# Side-chain substitutions in a minibinder for an ArsR family regulator

The target was an ArsR family transcriptional regulator from Halobacteria.

Target sequence: MKFKVVPEPAPSIDRIAEVQRAVPLVPDGETSCCVRVMEQAGVPSQDRAKEWLTFLRALELVEETDGEYRRLPREVDPEALRSAFLQRVYLAEEVVATLDAAEEPLAAETVFERLADRLPQWERLRHTDPESVWRERVNRLLEWACTFGLAERVDGAYAGA

Starting binder sequence: NEILDELMANPDTKEFVEFLFEEADYNDLEELVRKVSKKFGLSEKQKKLLKRVIKAMDDPDPSPEKIERAMKGLKILAKDYAKRKNQ

Here is the predicted structure of the unmutated complex.
């Protein structure tokens, strides 16, 4: 089981560094950290801020212990980000592999369709509308893959980089 | 699913299931087990059962028997919490 939420995609990894800087070096509670992310990085809500905190934990830039978050003293390194994204974010590796195996660029819906039967029963049981949830998550994963240089946009479609 | 419907009908077992389902988005396996175990006071034996339940449910192509066994394990954990809470 891997981390399953990613935030709204950004076109550059500079956004990741910006959001990470809002998280304190000294551990602080989730509500305080979400407010810092909202105020200092312009994230619009606590729910969106929690998506960011989760993503930063998956990327090994933030640590959570007993409900408290702290920034890890690491530089944002593109190679490390690509590795963490593929290893720690659910379906990220599979999305990229689907693009790499394709003979032509794929629309986001086609990528979702090729992965839909690989969703675990857990995801189907715990969501009211699992297809809607996972269509949106696949859309975000494709855009993050582009931001990390693992994919590229080709018109309205995606190809392996 | 009949077991899930039963668990969602009782407030105390529902509390267990809802926390587990919500936190599953935000945690990897080890973190999810740790958080649920701390929240609900799980023993080491119960932690091991929880980890097996989550792993079985995360299988993309499980046998029907594997799913049924996992759902029974979830029921055991949720009902144990509800029983302790009401004592």
């Amino acid at each position: 089981m891997k981390f399953k939420v990613v935030p709204e995609p950004a076109p550059s990894i500079d956004r990741i560094a910006e959001v990470q800087r809002a998280v304190p070096l000294v551990p602080d509670g989730e509500t305080s950290c979400c407010v810092r992310v909202m105020e200092q990085a312009g994230v619009p809500s606590q729910d969106r801020a929690k998506e960011w905190l989760t993503f930063l934990r998956a990327l090994e830039l933030v640590e959570e212990t007993d409900g408290e978050y702290r920034r890890l003293p690491r530089e944002v390194d593109p190679e490390a980000l690509r590795s963490a994204f593929l290893q720690r974010v659910y379906l990220a590796e599979e999305v990229v592999a689907t693009l790499d195996a394709a003979e032509e660029p794929l629309a986001a819906e086609t990528v979702f369709e090729r992965l839909a039967d690989r969703l675990p029963q857990w995801e189907r049981l715990r969501h009211t509308d699992p297809e809607s949830v996972w269509r949106e998550r696949v859309n975000r994963l494709l855009e993050w893959a582009c931001t990390f240089g693992l994919a590229e946009r080709v018109d309205g479609a995606y190809a392996g980089a | 699913n009949e077991i899930l419907d039963e668990l969602m009908a009782n407030p105390d077992t529902k509390e267990f299931v809802e926390f587990l389902f919500e936190e599953a988005d935000y945690n990897d396996l080890e973190e999810l087990v740790r958080k649920v175990s701390k929240k609900f006071g799980l023993s080491e034996k119960q932690k091991k059962l929880l980890k097996r339940v989550i792993k079985a449910m995360d299988d993309p192509d499980p046998s029907p028997e594997k799913i049924e066994r996992a759902m029974k394990g979830l029921k055991i954990l949720a009902k144990d919490y509800a029983k302790r809470k009401n004592q």

All structures and binding effects described here were predicted by computation, and none was measured.

1. The first mutant combined L4->Y and I67->F, and computed binding went up relative to the starting design. In the binder's first helix, L4 had only grazed the target's L125, whereas tyrosine lay against it and hydrogen-bonded to its backbone. In the fifth helix, phenylalanine kept the contact that I67 had made with target Q121. Binder F21 and M71 also came to rest on L125, and binder D58 gained a hydrogen bond to target W122. Fuller burial of the target's leucine may explain the gain, though neither substitution was tested alone. This mutant became the running best.

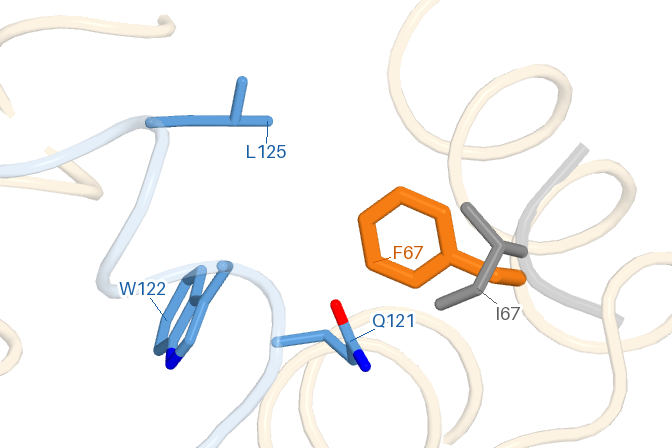
I67->F beside target Q121, W122 and L125, with the old side chain in gray, the new one in orange and target residues in blue. Only one of the repeated predictions is pictured each time, with dashes for its possible hydrogen bonds; a bond that most other predictions lack is treated as absent in the text.

2. With E31->S and M57->L added, the design was expected to be a stronger binder than the running best. In the third helix, serine replaced the glutamate's salt bridge to target R57 with a hydrogen bond. In the fourth, leucine kept the methionine's side-chain contact and backbone hydrogen bond with target W122 and added a backbone bond to target Q121. Binder D25 also gained a backbone bond to target V5, and binder F67 reached target L125. The less flexible leucine may have seated the helix better against the tryptophan, but the serine's share could not be separated. Both substitutions were carried forward.

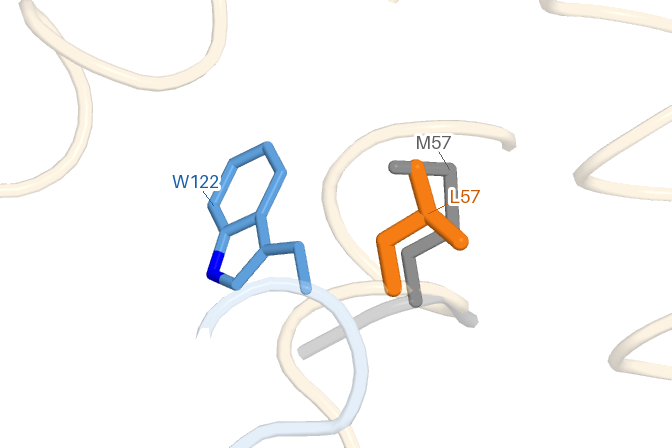
M57->L beside target W122.

3. Computed binding went down with Y4->G and N27->M. Glycine left binder position 4 without a side chain to cover target L125, and binder N1 lost its contact there too. In the loop after the second helix, methionine gave up the asparagine's hydrogen bond to target R57 and only brushed the nearby surface. Either loss could have mattered, as could glycine's tendency to loosen helices. Neither substitution was kept.

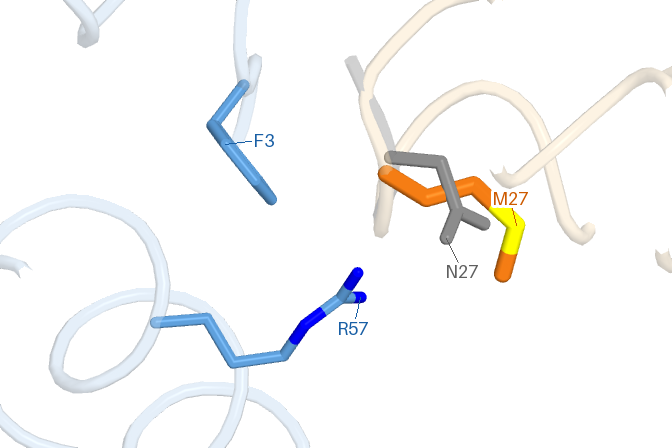
N27->M beside target F3 and R57.

4. The mutant carrying L57->R and D59->R was expected to be a weaker binder. The arginine at binder position 57 still touched target W122 and formed a salt bridge with target E123, but it lay near the positive charge of target K4 and lacked the leucine's backbone bonds to Q121 and W122. In the following loop, binder R59 lost the backbone bond to Q121, while binder L20 and A24 came away from W122. The new salt bridge apparently could not offset this rearrangement, and the running best stood.

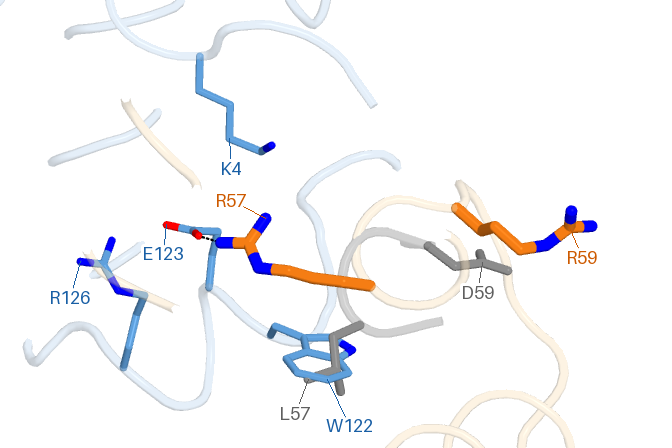
L57->R and D59->R with target K4, W122, E123 and R126.

5. Pairing Y26->L with D59->V lowered computed binding. The binder's loop residue Y26 had nestled against target V5, K50 and T54. Leucine lost those contacts and kept only the backbone hydrogen bond to target R57. Because valine preserved the backbone bond from binder position 59 to target Q121, the missing aromatic ring was the likelier cause. The mutant was set aside.

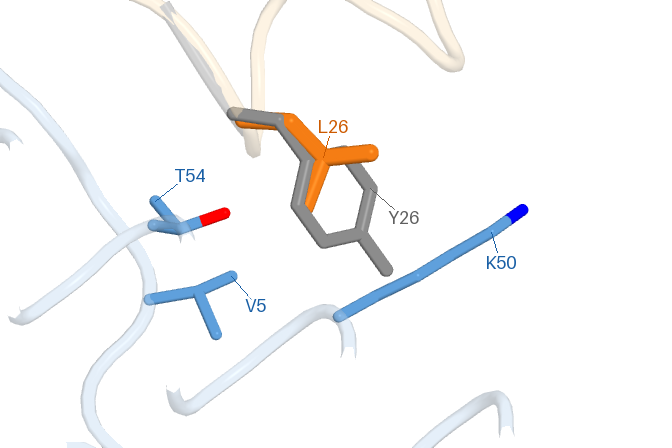
Y26->L beside target V5, K50 and T54.

6. When Y26->A was combined with D58->M, computed binding went down sharply. Alanine also failed to reach the surface that the tyrosine had covered. At the end of the binder's fourth helix, D58 had formed a salt bridge with target K4 and a hydrogen bond with target W122. Methionine touched both, along with target M1 and P120, but reproduced neither polar interaction. The large drop may have reflected damage at both sites, and the pair was discarded.

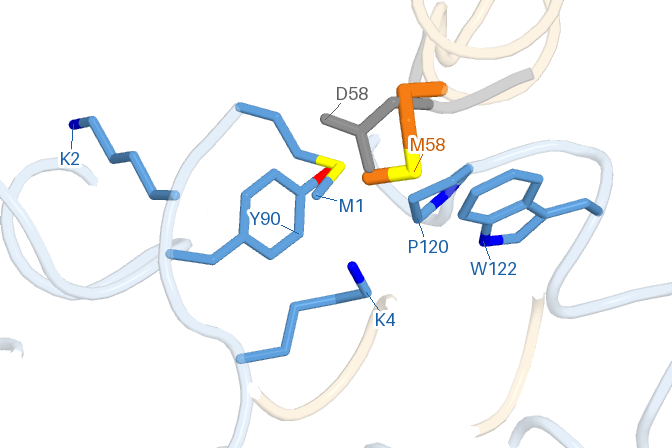
D58->M among target M1, K2, K4, Y90, P120 and W122.

7. E22->D and D25->N, both in the second helix, left computed binding about the same. Binder D25 had formed salt bridges with target R126 and R137 while lying close to the like charge of target E123. Asparagine hydrogen-bonded to E123 and R137 instead and retained the backbone bonds to target K4 and V5. Meanwhile, binder D22 took up a salt bridge with R126. Lost attraction, relieved repulsion and new contacts may have roughly cancelled. The running best was unchanged.

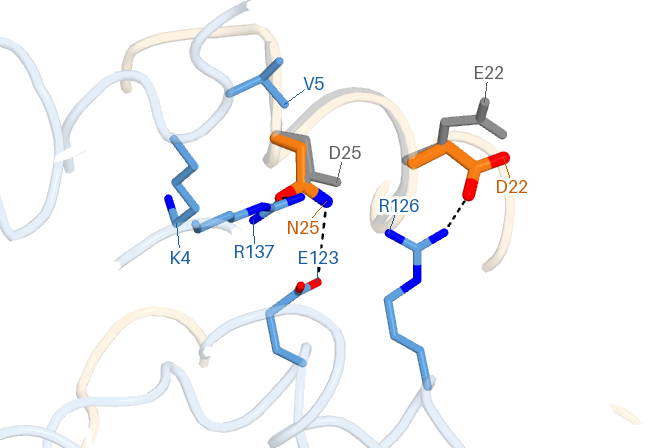
D25->N and E22->D with target K4, V5, E123, R126 and R137.

8. A much weaker binder was predicted for N27->R with D58->S. Arginine at binder position 27 reached target E64 for a salt bridge, but put a positive charge beside target R57, where asparagine had made a hydrogen bond. Serine at position 58, short and uncharged, lost the aspartate's bonds to target K4 and W122 and scarcely met the surface. As in mutant 6, a steep fall accompanied the loss of D58 together with a change in the loop after the second helix. Neither substitution was retained.

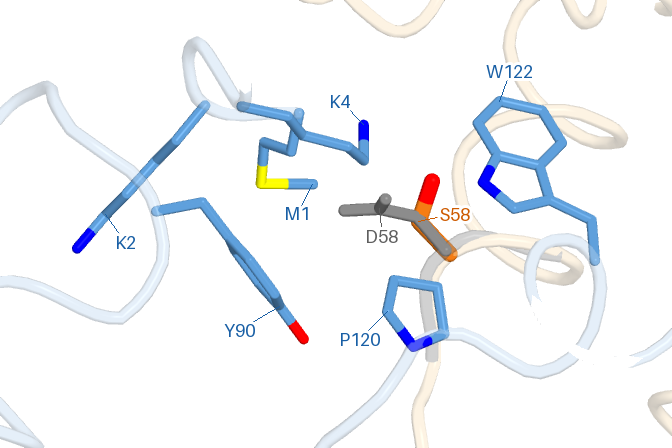
D58->S among target M1, K2, K4, Y90, P120 and W122.

9. Computed binding fell with E22->Q and L57->Y. Glutamine, like the glutamate before it, made only glancing contact with target R126, which pointed to binder position 57 as the more probable cause. Tyrosine there still leaned on target W122, but the backbone bonds to target Q121 and W122 disappeared, as did the hydrogen bond from binder D58 to W122. The ring may have been too bulky to let the backbones approach. The running best was kept.

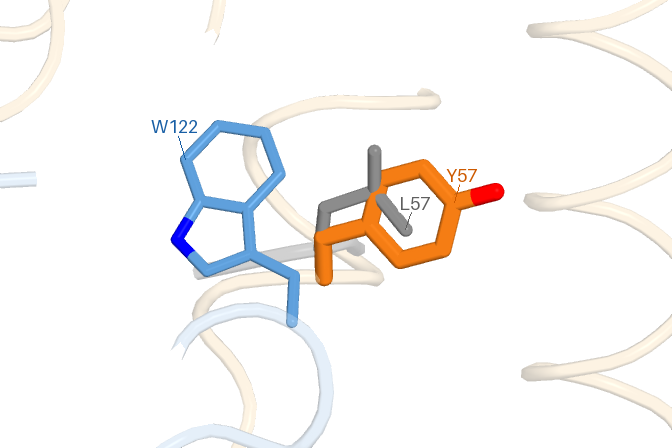
L57->Y beside target W122.

10. On its own, D58->I was expected to give a weaker binder. Isoleucine stayed in contact with target M1 and W122 but could supply neither the salt bridge to target K4 nor the hydrogen bond to W122. Binder F21 and F67 also slipped off target L125, and binder D59 lost its backbone bond to target Q121. This single substitution isolated position 58 and suggested that nonpolar contact was a poor replacement for the carboxylate, in line with the methionine and serine mutants. The aspartate stayed.

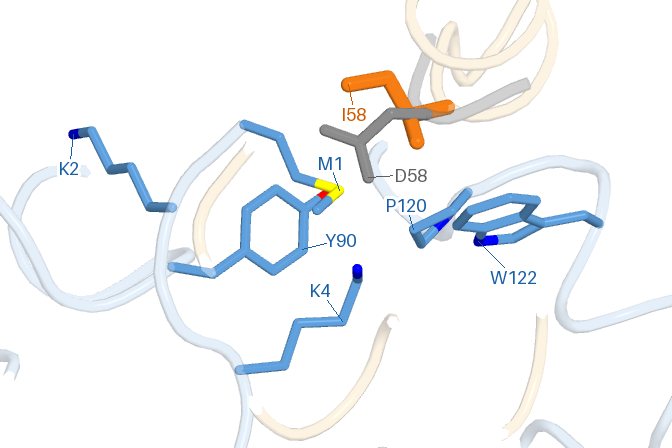
D58->I among target M1, K2, K4, Y90, P120 and W122.

11. F21->M together with L57->Y sent computed binding down. In the second helix, binder F21 had spanned target W122, L125 and R126. Methionine let go of L125, although its backbone gained a hydrogen bond to R126. Tyrosine at binder position 57 again lacked the backbone bonds to target Q121 and W122, and binder D58 again lost its hydrogen bond. Since tyrosine had also accompanied a decline in mutant 9, the cost of F21->M itself remained uncertain. Both substitutions were dropped.

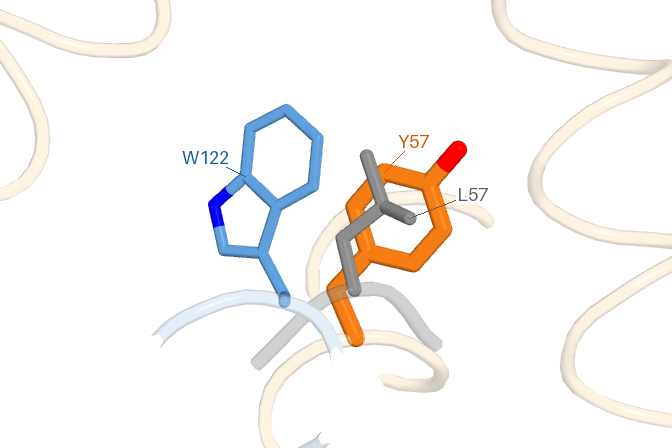
L57->Y shown with target W122.

12. The mutant with K35->I and L57->S was predicted to bind more weakly and was not kept. In the third helix, isoleucine removed both a salt bridge to target E64 and a repulsion from target R57, changes of opposite sign. Serine at binder position 57 touched target W122 but lost the backbone bonds to it and to target Q121. Arginine, tyrosine and serine had thus all given up those bonds, suggesting that a medium-sized nonpolar side chain positioned the backbone best, although each came with a second substitution.

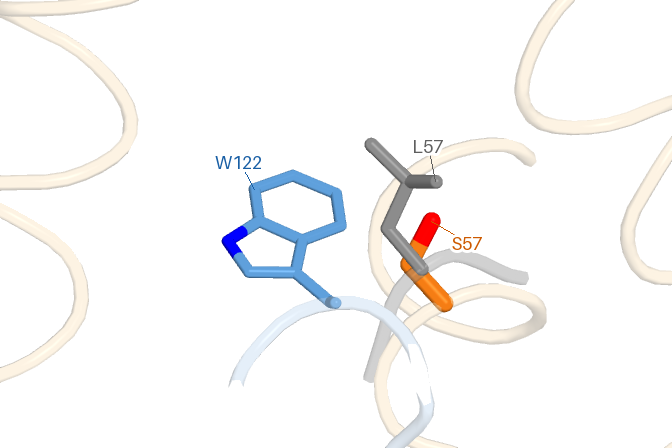
L57->S beside target W122.

13. The conservative pair R34->K and D59->E made no appreciable difference to computed binding. In the third helix, binder R34 had only skimmed target D66, and lysine made no lasting contact. Glutamate at binder position 59 kept the backbone bond to target Q121. Binder L57 and P60 lost their hydrogen bonds to Q121, while binder F21 and A24 gained contacts with target R126, perhaps in compensation. The running best remained in place.

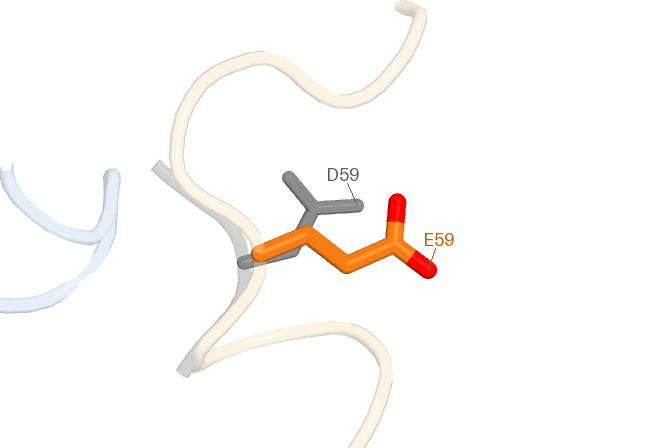
D59->E, with no target residue near enough to be drawn.

14. Tested alone, E22->D left computed binding essentially level. Aspartate formed a salt bridge with target R126, which the glutamate had hardly touched, and no other contact changed. An exposed ion pair often repays little more than the cost of displacing water from its charges, which may be why this one brought no predicted benefit. It was not carried forward.

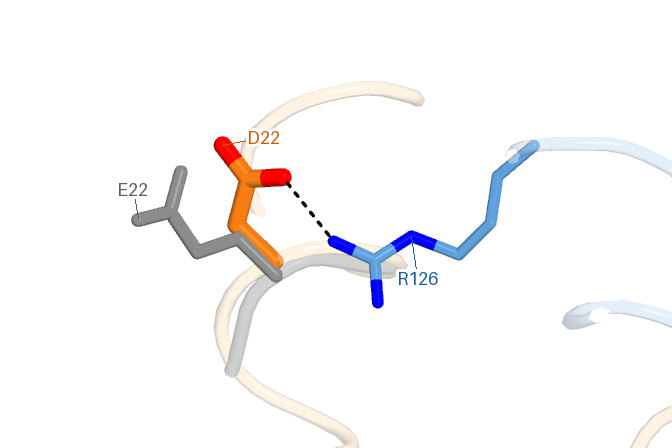
E22->D beside target R126.

15. With A24->Y, computed binding went down. The small alanine in the binder's second helix had sat against target W122, and tyrosine extended that contact to target M1, K4 and E123. However, binder F21 parted from target L125, binder I54 from W122, and binder L57 lost its backbone bond to target Q121. The larger side chain seemed to gain its contacts by displacing well-fitted neighbours, and alanine was retained.

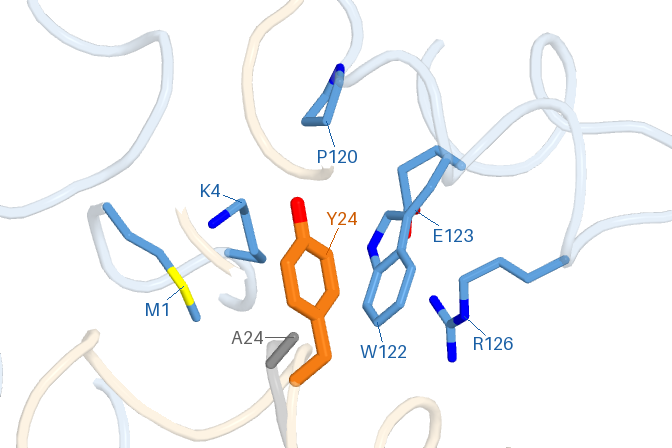
A24->Y among target M1, K4, P120, W122, E123 and R126.

16. The combination of E22->A and D59->T was expected to bind about as well as the running best. Alanine at binder position 22 remained at the fringe of target R126, and threonine at position 59 preserved the backbone bond to target Q121. Several surrounding contacts shifted without a clear net effect. Neither acidic side chain appeared essential, and the substitutions were not adopted.

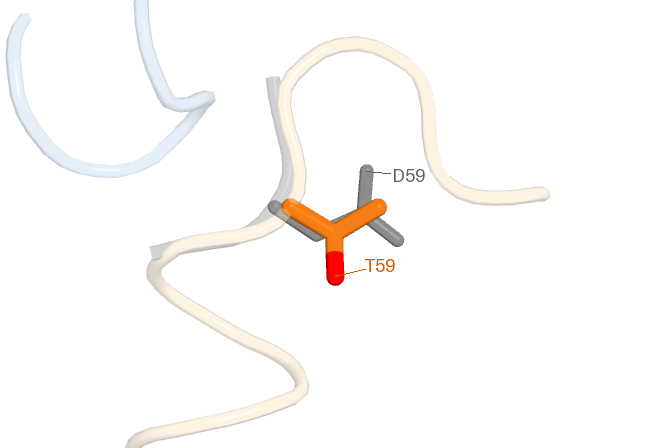
D59->T, with no target residue close enough to be shown.

17. Computed binding went up with P62->A. In the loop before the binder's fifth helix, proline had rested against target Q121, whereas alanine hydrogen-bonded to it through the backbone. Replacing proline frees a backbone NH and relaxes the loop's geometry, either of which could have allowed this bond. Binder F21 and A24 gained contacts with target R126, and binder D58 with target P120, while binder I54 left target W122 and binder D59 lost its backbone bond to Q121. Similar gains had appeared in mutant 13 without benefit, so the change at position 62 itself was the more plausible explanation. This mutant became the running best.

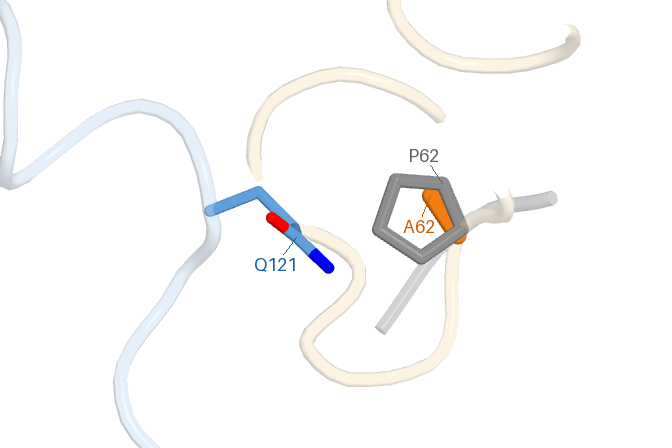
P62->A beside target Q121.

The best design overall was mutant 17, which carried L4->Y, E31->S, M57->L, P62->A and I67->F. It was expected to be a far stronger binder than the starting design, and its interface was modelled with confidence.

Final binder sequence: NEIYDELMANPDTKEFVEFLFEEADYNDLESLVRKVSKKFGLSEKQKKLLKRVIKALDDPDASPEKFERAMKGLKILAKDYAKRKNQ

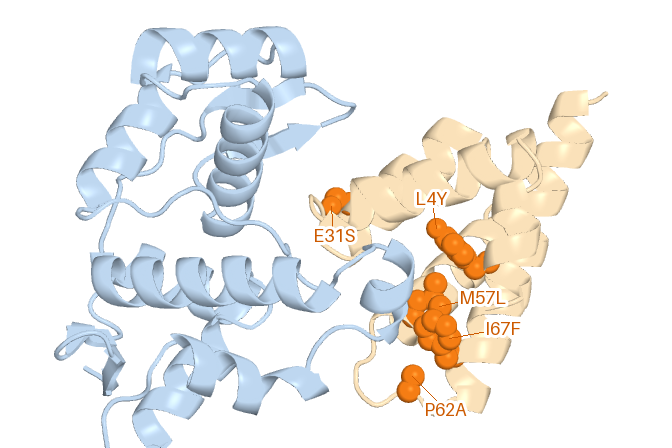
The whole final complex, with the target in pale blue, the binder in pale orange and the side chains that differ from the start as orange spheres.

For this target, the predictions favored a close nonpolar fit around its W122 and L125. The binder supplied this with aromatic residues at positions 4, 21 and 67, a small one at 24 and leucine at 57, supported by L20 and M71. Among polar contacts, they favored aspartate at binder position 58, engaging target K4 and W122, and alanine over proline at 62, with a backbone bond to target Q121. Elsewhere they favored binder Y26 against target V5, K50 and T54, and neutral hydrogen-bonding residues at 27 and 31 facing target R57. The preferences at 24, 58 and 62 rested on single substitutions, while those at the other varied positions were inferred from pairs.

Binder positions 22, 25, 34 and 59 tolerated some change with little predicted effect. The predictions disfavored bulk at 24, loss of the carboxylate at 58, and mutants that removed the ring at 4 or 26 or placed arginine, tyrosine or serine at 57. They gave little reason to add a salt bridge for its own sake, especially at the expense of backbone hydrogen bonds or the fit around the target's tryptophan.